Student: The nanobody in this design covers a mostly helical face of its target, a tetratricopeptide TPR_2 repeat protein from Nostocales. These are the two starting sequences, with residues counted sequentially along each chain, not by an antibody scheme.
Target: MIKYEQGDKETAIKQWQKAMKIDNKSAEPILALAVALYTKGEQQQAYQLAETALKLDKNFADTNFLKKNLWGDKIIADTQKLLSTPKMKTLLSQLR
Starting nanobody: EVQLVESGGGLVQAGGSLRLSCVASGIDFGDNIMAWYRQPPGNERDWVATIIGGLPFYADSVKGRFTVSRDNAKNTLYLQMNSLEPEDTATYYCWDNDTDIWGQGTLVTVSS

Predicted structure:
């Protein structure tokens, strides 16, 4: 999270890759990667990663949950941008 | 020397199948993010599939038809392409995130 808040997305991505190497069924690093890829213009990758993460733990779609898990302001704002897209709104409505 | 070499492209009829290979050398091949992209003639390079920590991810246009996998013992990334359509015609590229290196590509032509 710290590297992302500082604008160093590439270092943040590598840190989340390491987390997925240890446990590829944790929603947190998968959603973080989705958000980072979205801000880099990789929208289709971002949607697929976000869908996978939210199927693992839908609580990560909740801003208060993200704050409780110590997500920084920049990544939370970027997460809200991703989840507000028409594609993600449709996906979220279907997770119930 | 760091190198990615794609192979397995060719001419195939619609409905057919091909398997692409990407052999990596000079990199620490393991759980790094690797991806397949494709560039249709006269168009921009498009994302096809990504593998991260053993989890595959696919573009909507190929989901259910293409399978990405890897064999760490052979330093090889694979793309199995089934039910090919003429719109799958493109040069297919292998990409490694850690090194930001691309292969030279392998051409896939799908005829109707």
């Amino acid at each position: 999270m710290i590297k992302y808040e500082q604008g160093d997305k590439e270092t943040a991505i590598k840190q989340w890759q390491k987390a997925m190497k240890i446990d590829n069924k944790s929603a947190e690093p998968i959603l973080a990667l989705a958000v980072a890829l979205y801000t880099k213009g990789e929208q289709q990758q971002a949607y697929q990663l976000a869908e996978t993460a939210l199927k693992l733990d839908k609580n990560f779609a909740d801003t208060n949950f993200l704050k409780k898990n110590l997500w920084g302001d920049k990544i939370i704002a970027d997460t809200q941008k991703l989840l507000s897209t028409p594609k993600m709104k449709t996906l979220l409505s279907q997770l119930r | 020397e760091v190198q990615l070499v794609e192979s397995g492209g060719g001419l195939v009829q619609a409905g057919g199948s091909l398997r692409l290979s990407c052999v990596a050398s000079g990199i620490d091949f393991g759980d790094n993010i690797m991806a397949w992209y494709r560039q249709p003639p006269g168009n921009e390079r498009d994302w096809v599939a990504t593998i991260i920590g053993g989890l595959p991810f696919y573009a909507d246009s190929v989901k259910g038809r293409f399978t990405v996998s890897r064999d760490n013992a052979k330093n090889t990334l694979y793309l199995q392409m089934n039910s090919l359509e003429p719109e799958d015609t493109a040069t297919y590229y292998c990409w490694d995130n850690d090194t930001d290196i691309w292969g030279q590509g392998t051409l896939v032509t799908v005829s109707s």
Which target residues make up that face?

Tutor: It mixes characters. Ile13, Met20, Ile30, Leu33, Ala36, Leu37 and Leu49 of the target are nonpolar. Around them lie polar Gln17, Asn24, Gln44, Gln45, Gln48 and Thr52, plus charged Glu10, Lys14, Lys18, Lys21, Lys40 and Glu42. The complexes are computer models, and every verdict on binding below is a prediction drawn from them, not a laboratory measurement.

Student: The first step makes three mutations in the binder: arginine in place of Asn32, serine in place of Ile33 and valine in place of Thr50. What happens?

Tutor: This variant scores far below the starting design, which stays the working design. Before the change, the binder's Ile33, in CDR1, packs against the target's Gln17, Asn32 beside it only grazes that glutamine, and Thr50, in CDR2, hydrogen-bonds to the target's Gln45. Afterwards the model finds no placement it trusts, so there are no new contacts to read. One likely factor is that valine's side chain cannot hydrogen-bond to Gln45 as threonine's can, but the three changes can't be separated.

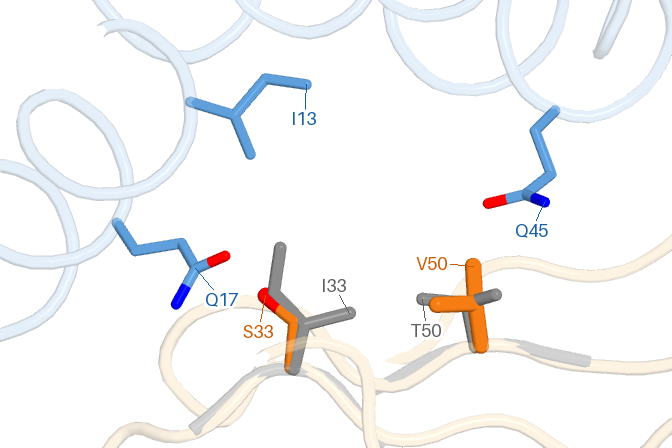
Serine in place of Ile33 and valine in place of Thr50, with the old side chains gray, the new ones orange and the target's Ile13, Gln17 and Gln45 blue. Here and below, any dashes link polar atoms that lie close in one sampled model; some don't hold up in repeat predictions, and the text doesn't count them.

Student: Next, from the same starting design: threonine in place of Ile33, methionine in place of Ile52 and serine in place of Gly54. How does that fare?

Tutor: It underperforms the working design in silico by a wide margin, and nothing is carried forward. Ile33 sits on the target's Gln17, Ile52 in CDR2 rests on the target's Met20, and Gly54 lies loosely by the target's Asn24. Again the variant has no reliable modelled pose. Threonine is smaller and more polar than isoleucine, which may weaken the center of the contact, though the blame could lie with any of the three.

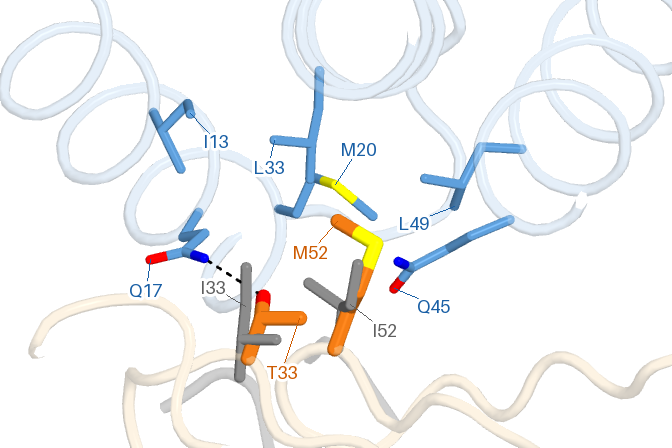
Threonine in place of Ile33 and methionine in place of Ile52, near the target's Gln17, Met20 and Leu33.

Student: The third step puts leucine in place of Ile33 and leucine in place of Asp98. Does the pair help or hurt?

Tutor: The pair scores far above the starting design and becomes the working design. In CDR3, Asp98 had hydrogen-bonded to the target's Gln17; Leu98 instead packs on the target's Glu10, Ile13 and Lys14. Leu33 now meets Gln17 through a backbone hydrogen bond. Nearby, the binder's Asn32 gains a hydrogen bond to Gln17 and Trp95 packs on the target's Leu37, while Asp60 loses its contacts with Gln48 and Lys87. A nonpolar side chain beside Ile13 probably suits this spot better than a charged one, but the two leucines arrive together, so neither earns sole credit.

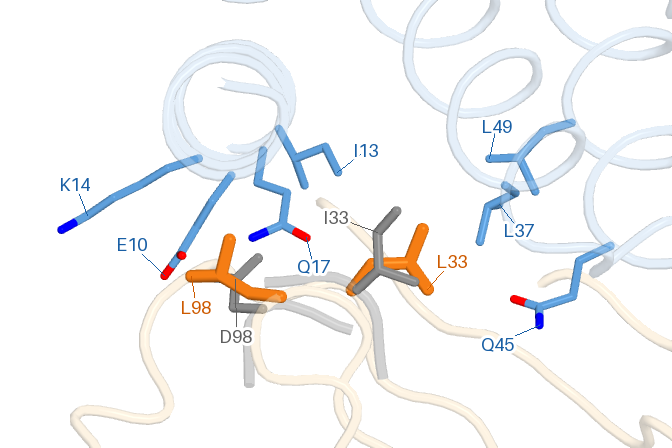
Leucine in place of Asp98 and leucine in place of Ile33, near the target's Glu10, Ile13, Lys14 and Gln17.

Student: On that new working design, serine replaces Gly53 and phenylalanine replaces Leu98. What do the predictions say?

Tutor: The double mutant scores below the working design, which keeps Gly53 and Leu98. Ser53, in CDR2, retains the glycine's backbone hydrogen bond to the target's Asn24 and adds packing on Met20. Phe98 holds on to Lys14 but gives up Glu10 and Ile13, and the backbone bond from Leu33 to Gln17 disappears too. The bulkier ring may fit less well than leucine beside Ile13, though the serine could share the blame.

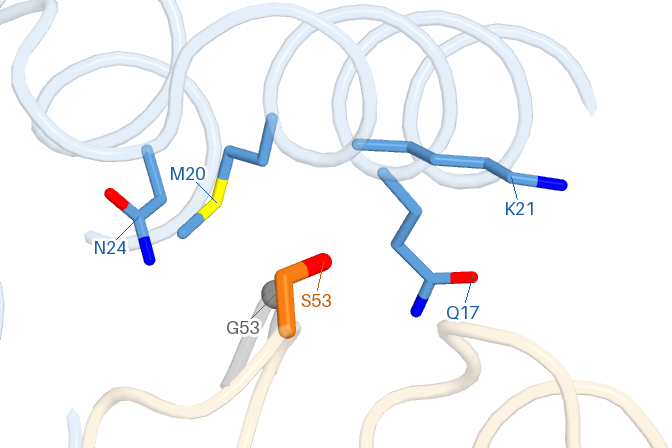
Serine in place of Gly53, near the target's Met20, Lys21 and Asn24.

Student: Now phenylalanine in place of Thr50, together with glutamine in place of Gly53. Where does that land?

Tutor: Far below the working design, so both are dropped. Thr50 had its hydrogen bond to the target's Gln45, and Gly53 its backbone bond to Asn24. With the new pair the model can't settle on a dependable pose. Phenylalanine is much larger than threonine and has no hydrogen-bonding group in its side chain, which could cost the Gln45 contact; how much the glutamine matters is unclear.

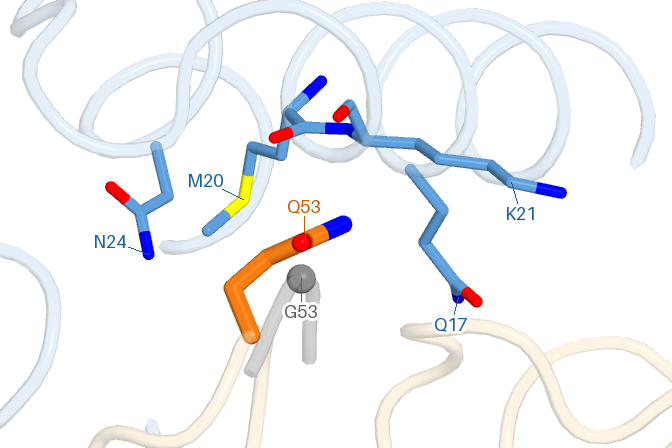
Glutamine in place of Gly53, near the target's Met20, Lys21 and Asn24.

Student: Three mutations follow: alanine in place of Asp31, tryptophan in place of Phe57 and glutamate in place of Leu98. Do they improve matters?

Tutor: No, they underperform the working design in silico, and heavily. Asp31 of CDR1 had packed on the target's Lys21, and Ala31 merely brushes Gln17. Trp57, in CDR2, keeps the phenylalanine's contacts with Gln48, Leu49 and Thr52 and adds a hydrogen bond to Thr52. Glu98 pairs with Lys14 and hydrogen-bonds to Gln17, but now sits near the target's Glu10. Repulsion between those two acids is a plausible cost, within a result that belongs to all three changes.

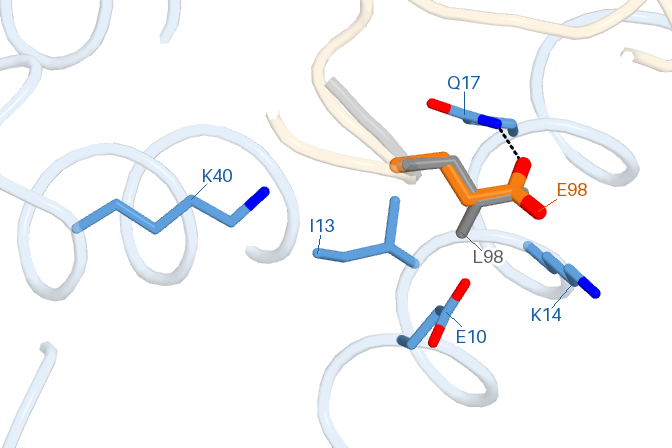
Glutamate in place of Leu98, near the target's Glu10, Lys14 and Gln17.

Student: Then glutamate in place of Leu98 is tried by itself. What does it do alone?

Tutor: Alone it still scores below the working design, so Leu98 stays. The glutamate forms a salt bridge with the target's Lys14 and stays packed on it, but loses the leucine's contacts with Glu10 and Ile13. Trp95 also leaves Leu37, and Asn32 its hydrogen bond to Gln17. The inference is that one charge pair doesn't repay the lost nonpolar contact.

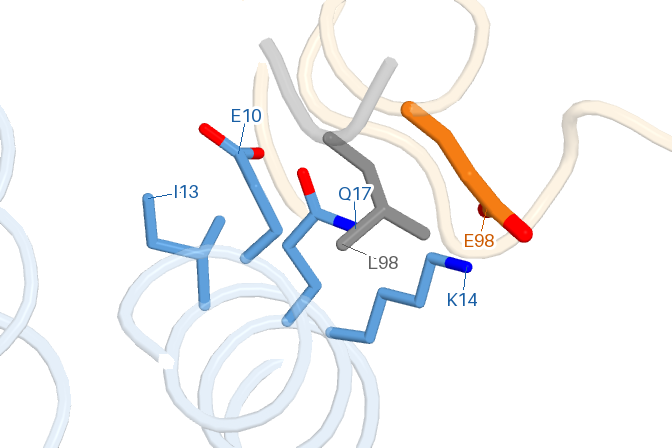
Glutamate in place of Leu98 as a single mutation, near the target's Glu10, Ile13 and Lys14.

Student: Next door in CDR3, phenylalanine replaces Asn97. What is the verdict?

Tutor: This single mutation outperforms the working design in silico and is carried forward. Asn97 had hydrogen-bonded to the target's Gln17 and Lys40. Phe97 trades those bonds for packing on Ile13, Ala36, Leu37 and Lys40, and the binder's Asp100 picks up a salt bridge with Lys40. A large nonpolar ring plausibly suits a spot lined by Ile13, Ala36 and Leu37.

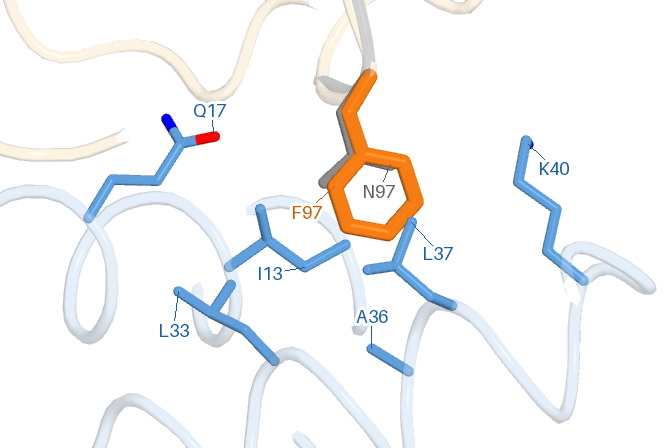
Phenylalanine in place of Asn97, near the target's Ile13, Ala36, Leu37 and Lys40.

Student: With Phe97 in place, CDR2 takes three mutations: valine for Ile52, phenylalanine for Gly53 and glutamine for Leu55. And the result?

Tutor: The trio scores far below the working design and is set aside. Val52 keeps the target's Met20 but lets go of Gln17. Phe53 leans on Lys21 and loses the glycine's backbone hydrogen bond to Asn24. Gln55, like Leu55 before it, has only loose contact with Met20 and Asn24. Losing that backbone bond may hurt, but the three effects can't be told apart.

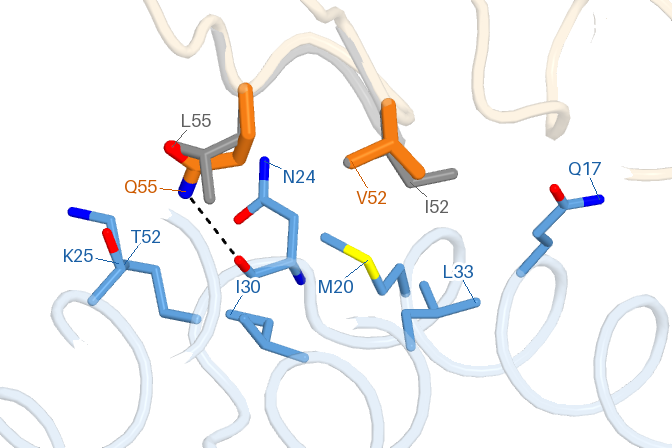
Glutamine in place of Leu55 and valine in place of Ile52, near the target's Gln17, Met20, Asn24 and Ile30.

Student: Another triple: alanine in place of Leu33, isoleucine in place of Leu55 and serine in place of Phe97. How does it compare?

Tutor: It falls far short of the working design's score, so none is kept. Ser97 only grazes the target's Gln17, where Phe97 had covered Ile13, Ala36, Leu37 and Lys40. Ala33 loses its backbone bond to Gln17, while Ile55 packs on Asn24. Swapping a big ring for a small polar group probably strips away nonpolar contact, though alanine may contribute to the drop.

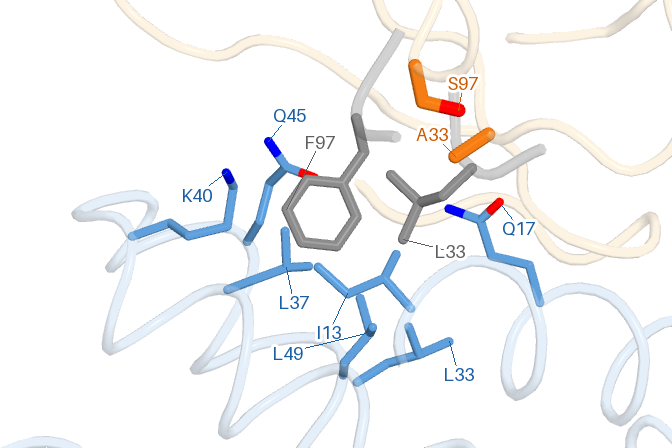
Serine in place of Phe97 and alanine in place of Leu33, near the target's Ile13, Gln17, Leu37 and Lys40.

Student: Now Gly53 alone is changed, to tyrosine. Does the working design gain from it?

Tutor: It doesn't; the tyrosine variant scores below, and glycine remains. Oddly, Tyr53 keeps the backbone hydrogen bond to the target's Asn24 and adds packing on Met20 and Lys21. The listed contacts don't explain the drop.

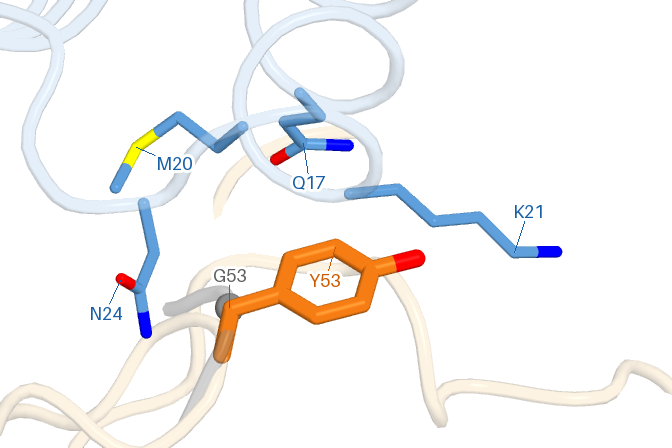
Tyrosine in place of Gly53, near the target's Met20, Lys21 and Asn24.

Student: The next pair is glutamine in place of Asp31 and tyrosine in place of Ile52. What comes of it?

Tutor: A large drop: the pair scores far below the working design. Tyr52 reaches more of the target than isoleucine did, packing on Gln17, Met20, Ile30 and Leu33 and hydrogen-bonding to the backbone of Trp16. Gln31 still touches Lys21, but the salt bridge Asp31 made there is gone, as is Gly53's backbone bond to Asn24. Losing the charge attraction is one possible reason, and extra contacts at position 52 evidently don't compensate.

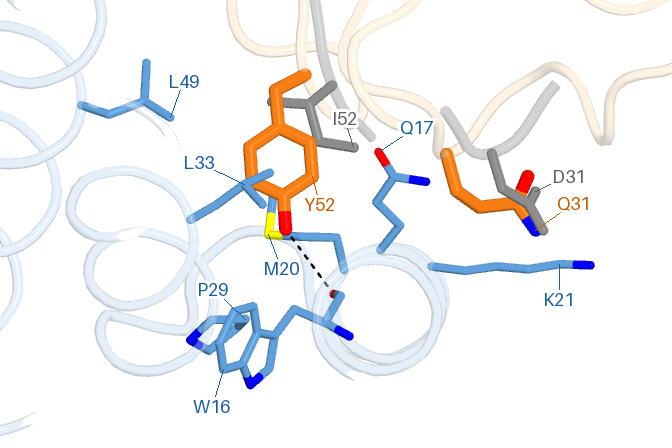
Tyrosine in place of Ile52 and glutamine in place of Asp31, near the target's Trp16, Gln17, Met20 and Lys21.

Student: Then lysine in place of Asp31, arginine in place of Asn32 and alanine in place of Tyr58. Is this any different?

Tutor: It also underperforms in silico, though less severely, and the working design is unchanged. Lys31 hydrogen-bonds to the backbone of the target's Lys18 and Met20, but it places a positive charge where Asp31 had paired with Lys21. Arg32 loses the asparagine's hydrogen bond to Gln17, while Ala58 makes a backbone hydrogen bond to Gln48. Like charges around Lys18 and Lys21 could be part of the cost.

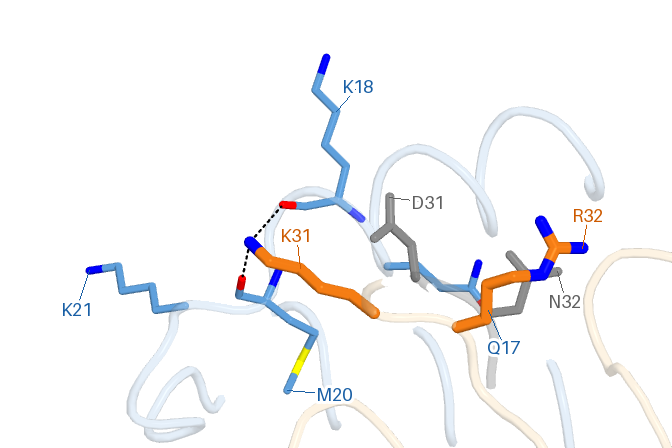
Lysine in place of Asp31 and arginine in place of Asn32, near the target's Gln17, Lys18, Met20 and Lys21.

Student: Back to CDR3, with leucine in place of Phe97 and nothing else. What then?

Tutor: The score is practically level with the working design, which stays as it is. Leu97 still packs on the target's Ile13, Leu37 and Lys40, missing only Ala36, although Trp95 and Asp100 lose their packing on Lys40. Both side chains are large and nonpolar, which may be what counts here.

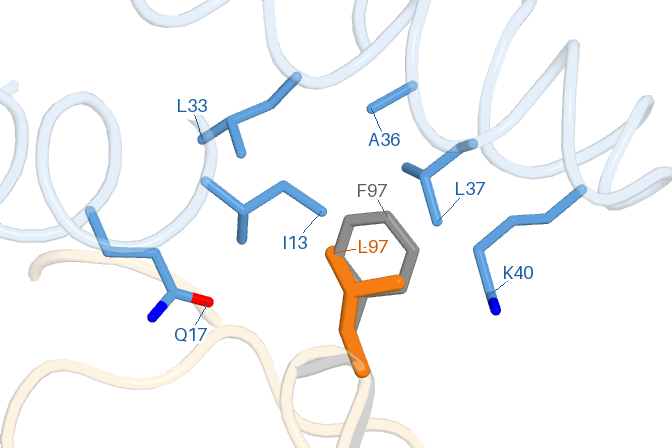
Leucine in place of Phe97, near the target's Ile13, Ala36, Leu37 and Lys40.

Student: Aspartate in place of Thr50 comes next, along with asparagine in place of Phe97. What is predicted?

Tutor: A score far below the working design, so Thr50 and Phe97 remain. The model offers no trustworthy pose, leaving both Thr50's bond to the target's Gln45 and Phe97's nonpolar packing without a replacement to inspect. Asparagine at 97 returns a polar group to a nonpolar site, a likely loss, but the new charge at 50 may matter as well.

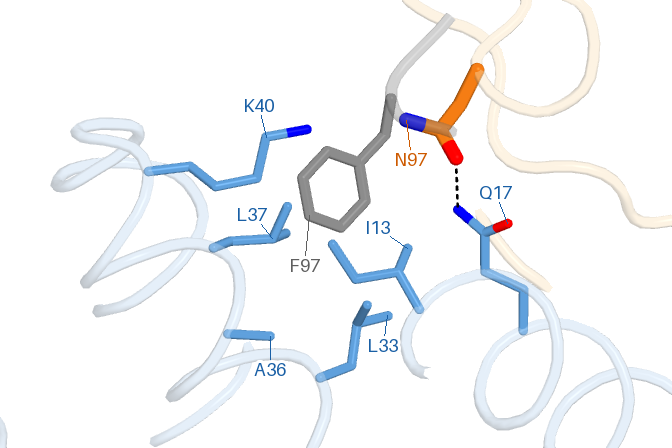
Asparagine in place of Phe97, near the target's Ile13, Ala36, Leu37 and Lys40.

Student: And valine in place of Ile52, tyrosine in place of Phe57 and alanine in place of Trp95, all together?

Tutor: The trio scores above the working design, and all three are carried forward. Val52 still packs on the target's Met20. Tyr57 keeps the contacts with Gln48, Leu49 and Thr52 and adds a hydrogen bond to Thr52. Ala95 gives up the tryptophan's packing on Leu37, Lys40 and Glu42, and Asp100 loses its salt bridge with Lys40, yet Leu33 now packs on Leu37. Tyrosine's added polar group may help beside Thr52, but no variant isolates any of the three.

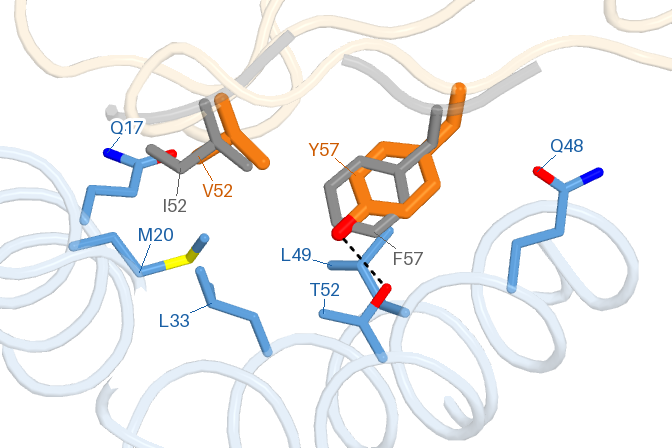
Tyrosine in place of Phe57 and valine in place of Ile52, near the target's Met20, Gln48, Leu49 and Thr52.

Student: So which design ends up best overall?

Tutor: This last one, predicted to be far better than the start. It carries Leu33, Val52, Tyr57, Ala95, Phe97 and Leu98.
Final nanobody: EVQLVESGGGLVQAGGSLRLSCVASGIDFGDNLMAWYRQPPGNERDWVATIVGGLPYYADSVKGRFTVSRDNAKNTLYLQMNSLEPEDTATYYCADFLTDIWGQGTLVTVSS

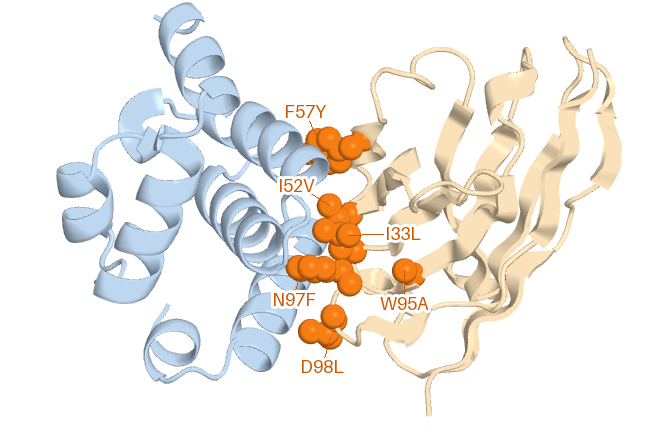
The whole final complex, with the target pale blue, the nanobody pale orange and the side chains that differ from the start shown as orange spheres.

Student: What, then, does this target want from a binder?

Tutor: The predictions favor a nonpolar CDR3 tip. Position 97 wants a large nonpolar side chain over the target's Ile13, Leu37 and Lys40: phenylalanine beats asparagine on its own, and leucine matches it. At 98, leucine is favored beside Ile13; glutamate is worse by itself, and phenylalanine sits in a losing pair.

Student: And the other two loops?

Tutor: In CDR1, leucine at 33 belongs to the best design, while serine, threonine and alanine there appear only in losing combinations. Aspartate at 31 suits the target's Lys21; alanine, glutamine and lysine all lose, though never tested alone. In CDR2, Thr50 is worth keeping for its bond to Gln45, as every combination replacing it fails. Gly53 is best left alone: tyrosine is worse by itself, and serine, glutamine and phenylalanine fail in company. A modest nonpolar residue at 52 can rest on Met20, but valine occurs in both a losing and a winning trio, so its own effect is open. An aromatic at 57 covers Gln48, Leu49 and Thr52, with tyrosine in the best design.

Student: What should a designer avoid?

Tutor: Chiefly, polar or charged side chains at 97 and 98, positive charge near Lys21, and the assumption that more contacts mean a better score. Tyrosine at 53 adds contacts and still loses. All of this is what the models favor; whether any of these designs truly binds remains unknown.